A minibinder against the chemotaxis protein CheW: notes on side chains at the interface

The surface covered here is a mixed one: edge-to-edge strands, a short stretch of helix and the loops beside them. Greasy side chains sit among acidic and basic ones, and exposed backbone offers hydrogen bonds. The target is CheW from Oscillatoriales, an adaptor that links chemoreceptors to the kinase CheA. Every structure and every outcome below is computed; nothing has been measured.

Target sequence: MLMLLFYVGKERYCVGAERVVEIIPMVALRKVAQAPEWVAGLFNYRGAIVPAIDLCCLLQSRPCVSALSTRMIVVNYWDEVGGSEQLFALIAERVTETLSREAMADMSMAMSLDNPPYLGEIVTDVQGMIQILRVEELGRIYRGKYLLPKGE
Starting binder sequence: MPFLRRAGREAARQAARYLPGPDRELFVRLYRKHRRNVDGGESERDARILLRLMRSLIRTYEEQ

This is the structural model for those sequences.
């Protein structure tokens, strides 16, 4: 399974590359009133209004640096409630390569069981640890607050 | 996978013309893996994913 590797600060993260639709530079975002800090805003992606999640805010309690290397990773997920695929973007500070999931070693977590649902397994390669993010859980959290179907 | 190999080579020619340093570094790593899949007959699915990502990087600069 192919994984897209990226950075938030010094820490390495990955998502399934099959979920990635496009990698684009930062674009202007429209702020969402009363949204959590990790909701960076909304943007027009090829005619659809798409939310952007600031992974530096979500994971490290700071906004991503506005640098030339900062990217928006457009991903899709299957929304079981609405029965459709949905798009959102992840803002990350550096996107570097793809890795095969099968080439990475799993690590057992010895101390804590109370991780947020969007944190997957921690795996390792020759450079150290990589945190897997669960795209569907990120999409579910956002949808739960802002894009619920009518009649909730 | 002859169509994927040709599409990958065309994307690589465009990347050499248009991509600046950071995106070019990512592209080269994607293309190396794309060639491995196409030439080694490993995963057509992964080759298609890699080509999509390679084209995404180029598209940003073609629209300049």
């Amino acid at each position: 399974m192919l994984m897209l590797l990226f950075y938030v600060g010094k820490e390495r993260y990955c998502v399934g590359a099959e979920r990635v639709v496009e990698i684009i530079p930062m674009v202007a975002l429209r702020k969402v009133a009363q949204a959590p800090e990790w909701v960076a805003g909304l943007f027009n992606y090829r005619g659809a209004i798409v939310p952007a999640i600031d992974l530096c805010c979500l994971l490290q309690s700071r906004p991503c640096v506005s640098a030339l290397s900062t990217r928006m990773i457009v991903v899709n997920y299957w929304d079981e409630v609405g029965g459709s695929e949905q798009l959102f973007a992840l803002i990350a500070e550096r996107v570097t390569e793809t890795l095969s999931r099968e080439a990475m070693a799993d690590m057992s977590m010895a101390m804590s069981l109370d991780n947020p649902p969007y944190l997957g397994e921690i795996v390792t390669d020759v450079q150290g640890m990589i945190q897997i993010l669960r795209v569907e859980e990120l999409g579910r959290i956002y949808r739960g607050k802002y894009l619920l179907p009518k009649g909730e | 996978m002859p169509f994927l190999r040709r599409a990958g080579r065309e994307a690589a020619r465009q990347a050499a013309r248009y991509l600046p340093g950071p995106d070019r570094e990512l592209f080269v790593r994607l293309y190396r893996k794309h060639r491995r899949n196409v030439d080694g007959g490993e995963s057509e699915r992964d080759a298609r994913i890699l080509l999509r990502l390679m084209r995404s990087l180029i598209r940003t600069y073609e629209e300049q």

Two binder helices do the work. On helix 2, D23 pairs with the target's R71, L26 lies against V95 and T96, R29 forms a salt bridge with E97, and K33 reaches T98. On helix 3, R45 pairs with the target's E18, I49 and L50 cover L2 and its neighbours, R52 hydrogen-bonds to the backbone of A17 and V20, L53 sits on V20, and S56, R59 and T60 meet the stretch from E22 to P25. Each trial changes the running best, which at first is this starting design.

Trial 1 makes R52N + L57W. The pair is predicted to be strongly damaging, so the start remains the running best. N52 still hydrogen-bonds to target backbone, but at V20 and V21, no longer at A17. W57 gains contact with I23, R71 and V95, where L57 only grazed I23. Meanwhile R29 loses its salt bridge with E97. Perhaps the much larger side chain at 57 disturbs its surroundings, though the two mutations cannot be separated.

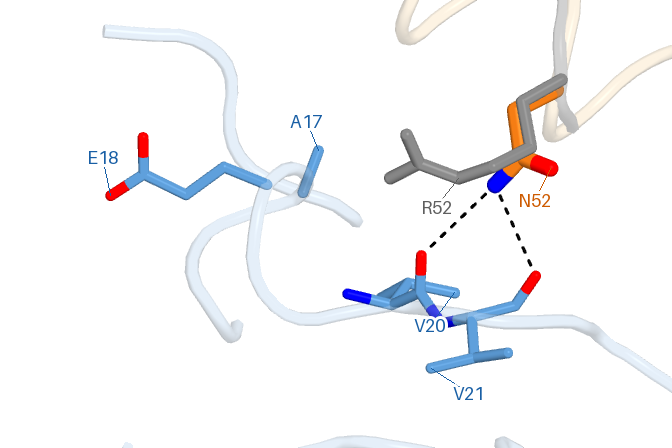
Close-up of R52N, with the old side chain in gray, the new one in orange and the target's A17, E18, V20 and V21 in blue. Each close-up shows one of several predicted models, with close polar atoms joined by dashes; the discussion ignores those that don't recur across predictions.

Trial 2 tries R29H + L57F. It is predicted to bind worse, and is not kept. R29 pairs with the target's E97; H29 touches E97 and T98 and hydrogen-bonds to T98, but has no salt bridge. F57 now lies against I23. A likely reason is charge: histidine is mostly neutral, so it answers an acid less well than arginine does.

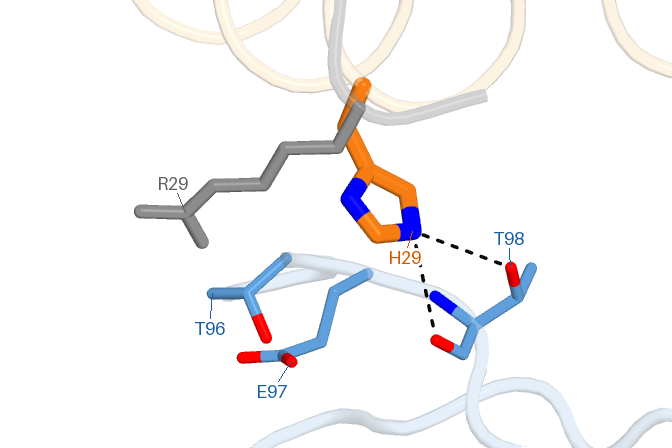
Close-up of R29H, with the target's T96, E97 and T98.

Trial 3 combines R29Y + L30R, and underperforms by a wide margin in silico. The running best stands. The model finds no reliable placement for this variant, so its new contacts cannot be read. Before the change, R29 pairs with E97 and L30 lightly meets T98. Tyrosine cannot replace the lost positive charge, which may be part of the trouble.

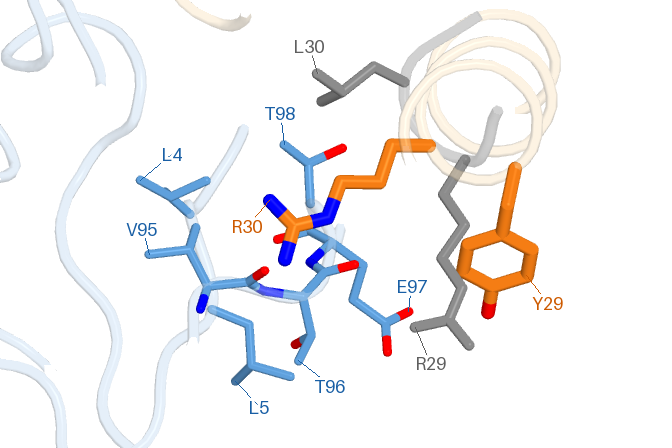
Close-up of R29Y and L30R, the variant laid onto the earlier design's pose, with the target's L4, L5, V95, T96, E97 and T98.

Trial 4 pairs R45L + L57F. This is predicted to be severely harmful and is dropped. R45 holds the target's E18 by a salt bridge, while L45 only brushes it. F57 again gains contact with I23. The plausible reason is that leucine carries no charge to offer E18.

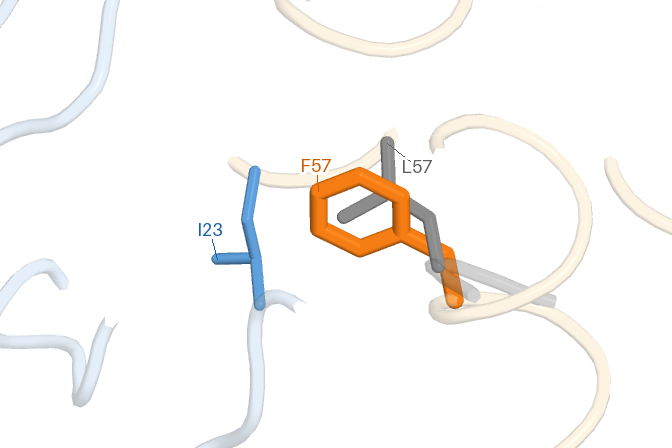
Close-up of L57F, with the target's I23.

Trial 5 turns to L26M + L50Q. The result is predicted to be damaging, and the running best is unchanged. M26 keeps V95 and T96 and adds I23, yet Q50 keeps only L2 and gives up T98. The salt bridge to E97 passes from R29 to K33. Polar glutamine probably suits the greasy L2 less well than leucine does.

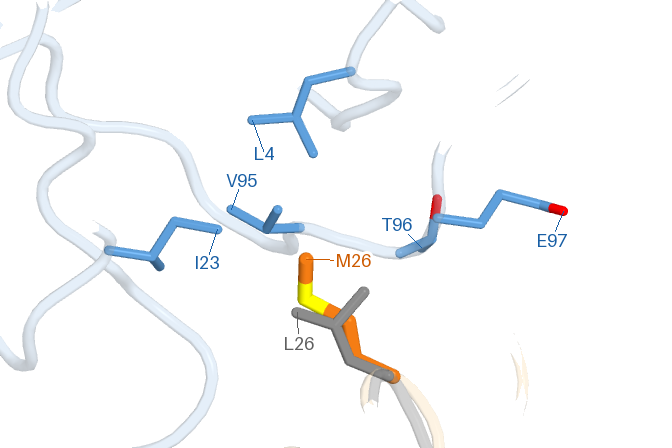
Close-up of L26M, with the target's L4, I23, V95, T96 and E97.

Trial 6 brings K33H + I58V. The pair outperforms the running best in silico, and both mutations are carried forward. K33 hydrogen-bonds to the backbone of the target's T98; H33 keeps that bond, adds one to T98 itself and also lies against L99. Residue 58 has no lasting contact with the target before or after. Histidine's flat, polar ring may suit this strand, but I58V has not been tested apart from it.

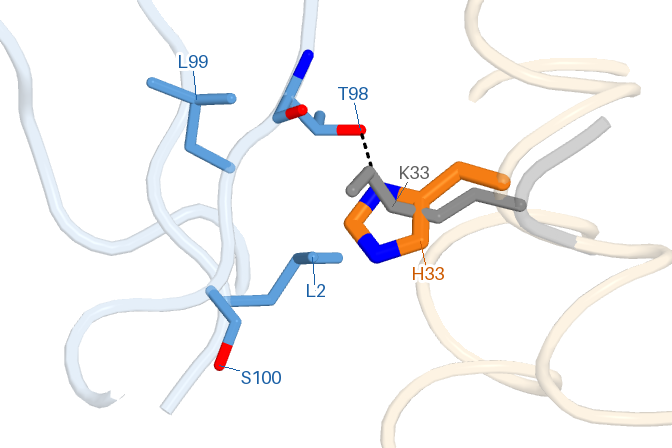
Close-up of K33H, with the target's L2, T98, L99 and S100.

Trial 7 adds H34F + T60F. It is predicted to be advantageous, and both mutations join the running best. T60 touches P25 and hydrogen-bonds to E22; F60 gives up that bond and covers I24 and P25 instead. Position 34 makes no lasting target contact either way. The likelier source of the gain is the larger nonpolar surface at 60.

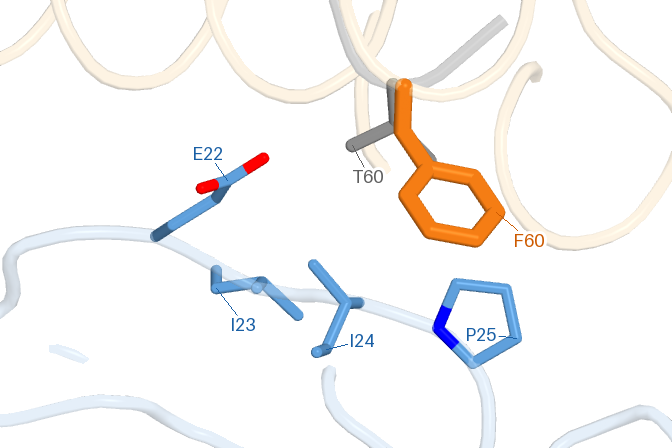
Close-up of T60F, with the target's E22, I23, I24 and P25.

Trial 8 places two aromatic rings on helix 3, R45F + L50F. It is predicted to bind far worse, and neither is kept. F50 touches the same L2 and T98 as L50, and F45 grazes E18 much as R45 does in this running best. The visible losses are on helix 2, where R29, L30 and H33 each give up a contact with E97 or T98. The extra bulk at 50 may be responsible, but this is only a guess.

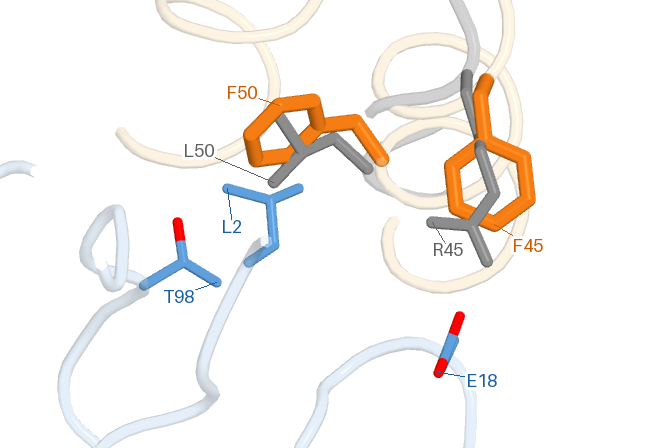
Close-up of L50F and R45F, with the target's L2, E18 and T98.

Trial 9 makes P20R + E62R. The two together are predicted to be helpful, and both are carried forward. Neither position has a lasting target contact before or after. Nearby, P22 gains S69 while S56 loses its contact with E22. The contacts do not explain the improvement.

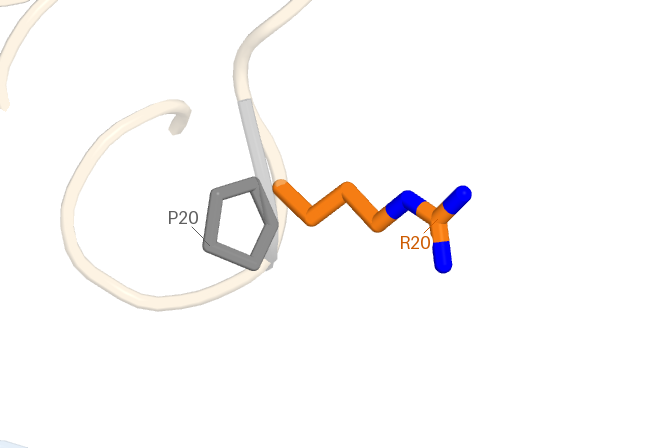
Close-up of P20R, where no target residue is close enough to be drawn.

Trial 10 tests P22D + L53K, and the prediction is strongly harmful. The running best stays. D22 keeps S69 but loses L68. K53 still lies against V20 and gains hydrogen bonds to the backbone of A17 and V20, while R52 loses its own bond to V20. Putting charges where proline and leucine met nonpolar side chains is a reasonable suspect.

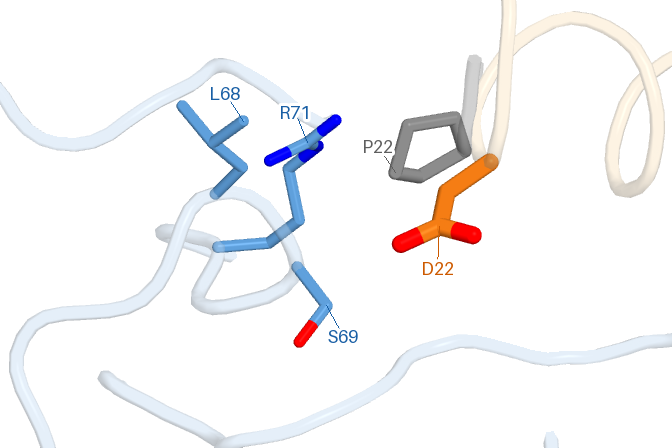
Close-up of P22D, with the target's L68, S69 and R71.

Trial 11 swaps F34H + E63D. It is predicted to be tolerated, with no real difference either way, so the running best is kept as it is. H34, like F34, has no lasting target contact. E63 forms a salt bridge with the target's R46 that D63 does not; aspartate has the same charge but is shorter. Losing that bridge seems to cost little here.

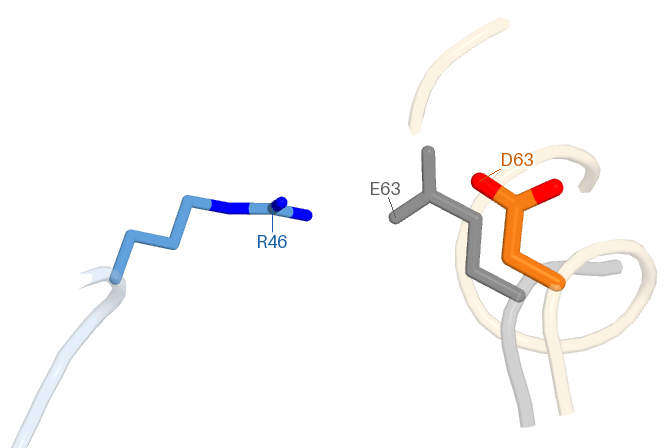
Close-up of E63D, with the target's R46.

Trial 12 returns to position 53 with L53K + R59W. The pair underperforms badly in silico and is discarded. K53 makes the same contacts as in trial 10. W59 grazes R46, where R59 sat close to it with like charge, and E63 loses its salt bridge with that residue. Easing the like-charge clash does not rescue the design; a charged lysine beside V20 may again be costly.

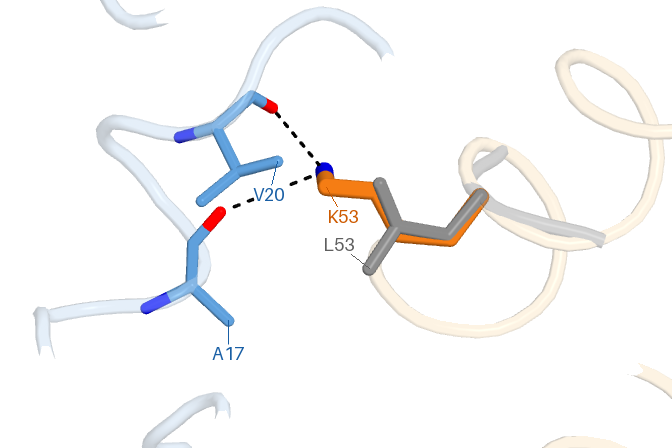
Close-up of L53K, with the target's A17 and V20.

Trial 13 makes L53Q + E63Y. It is predicted to be greatly damaging, and the running best holds. Q53 hydrogen-bonds to the backbone of A17 but no longer covers V20, and Y63 loses the salt bridge with R46. Glutamine is polar, so it probably replaces leucine's nonpolar contact poorly.

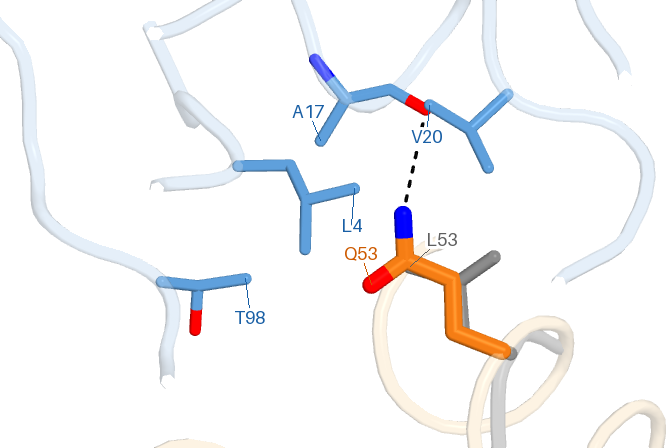
Close-up of L53Q, with the target's L4, A17, V20 and T98.

Trial 14 changes two charged positions, D23H + R45F. The variant is predicted to bind much worse and is not kept. H23 still touches the target's R71 and hydrogen-bonds to it, but the salt bridge is gone; F45 has no lasting hold on E18. R52 and S56 gain contacts, evidently without making up the difference. Losing two charge pairs at once is the likely reason.

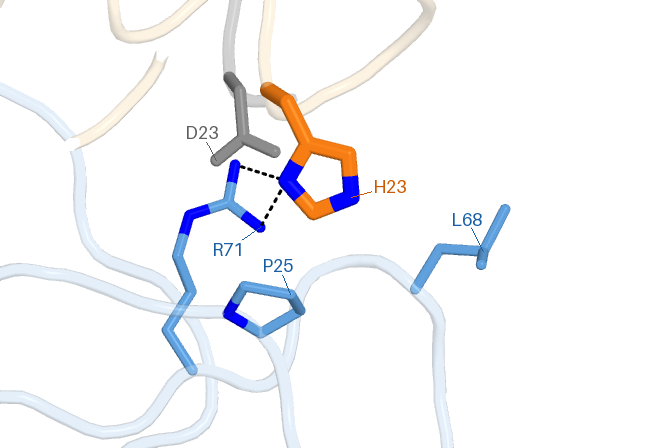
Close-up of D23H, with the target's P25, L68 and R71.

Trial 15 installs L50N + F60S. This is predicted to be harmful, and the running best is unchanged. N50 hydrogen-bonds to T98 but leaves L2 uncovered; S60 hydrogen-bonds to E22 but leaves I24 and P25. Small polar side chains probably make poor substitutes on these nonpolar patches.

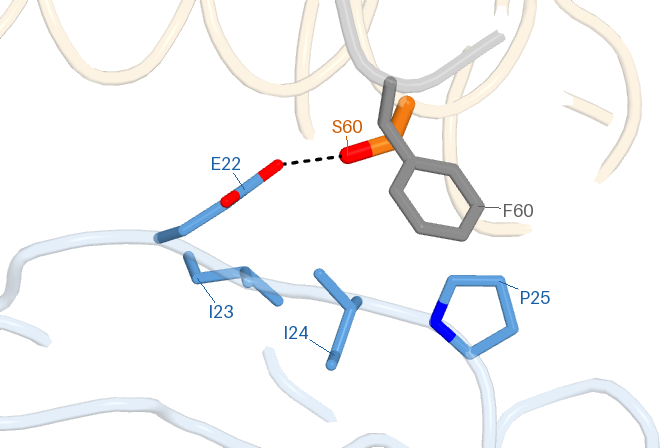
Close-up of F60S, with the target's E22, I23, I24 and P25.

Trial 16 examines D46T + L53Y. It is predicted to be heavily damaging and goes no further. T46 still meets L2. Y53 touches more of the target than L53 does, reaching A17, V20, I23 and T98, yet L26, L30 and I49 each lose a contact. The larger ring may crowd its neighbours.

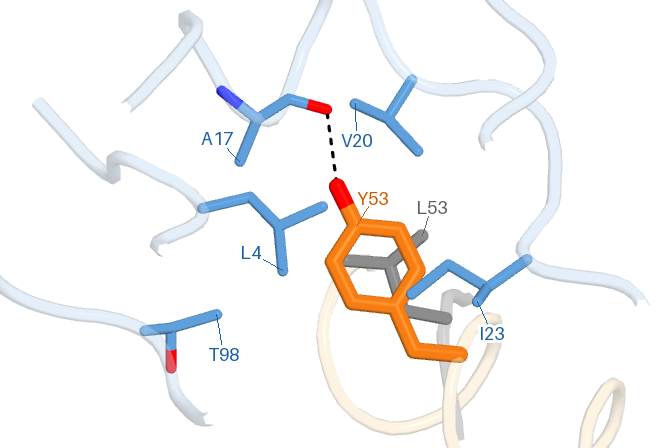
Close-up of L53Y, with the target's L4, A17, V20, I23 and T98.

Trial 17 makes R45N + L57E. The pair is predicted to bind far worse, and the running best stands. N45 has no lasting contact with E18, and E57 merely grazes I23, as L57 did. Uncharged asparagine cannot form the salt bridge that R45 makes, which may matter most here.

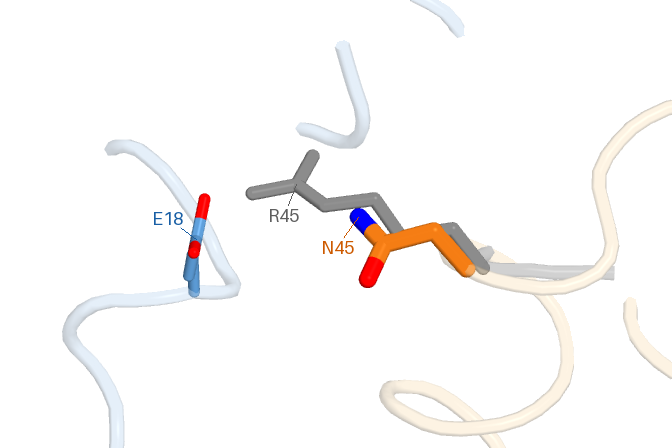
Close-up of R45N, with the target's E18.

The overall best is therefore the design from trial 9, which carries K33H, I58V, H34F, T60F, P20R and E62R. It is predicted to bind far better than the start.

Final binder sequence: MPFLRRAGREAARQAARYLRGPDRELFVRLYRHFRRNVDGGESERDARILLRLMRSLVRFYREQ

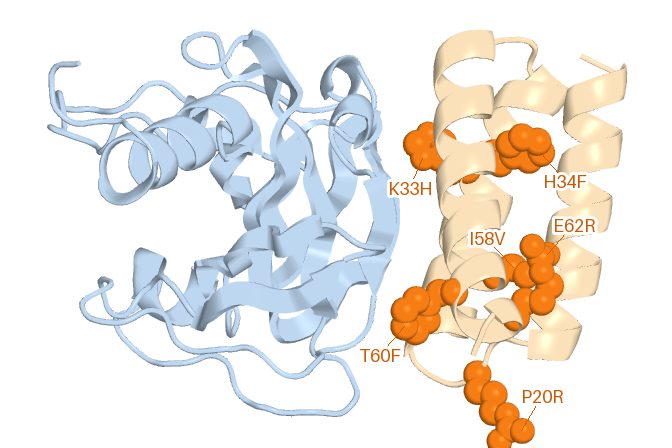
The whole final complex, with the target in pale blue, the binder in pale orange and the side chains that differ from the start as orange spheres.

What does this target want from a binder? The predictions favor a nonpolar core on helix 3. Leucine at 53, against the target's V20, is the clearest case: lysine, glutamine and tyrosine all appear in much weaker variants, with differing partners. Leucine at 50, facing L2 and T98, also looks best kept, since polar and aromatic replacements both sit in losing pairs. At 60, phenylalanine against I24 and P25 is favored.

Around that core, the predictions favor matched charges: arginine at 45 for E18, arginine at 29 for E97 and aspartate at 23 for R71. Every replacement tried there falls in a losing pair, though never alone. The bridge from E63 to R46 seems more dispensable. Histidine at 33 suits T98 and L99, and proline at 22 looks better than aspartate beside L68.

The main things to avoid are polar or charged side chains on the nonpolar patches, uncharged ones opposite the target's charges, and added bulk for its own sake. At 57, tryptophan and phenylalanine both gain contacts in variants that lose. More contact is not the same as better predicted binding.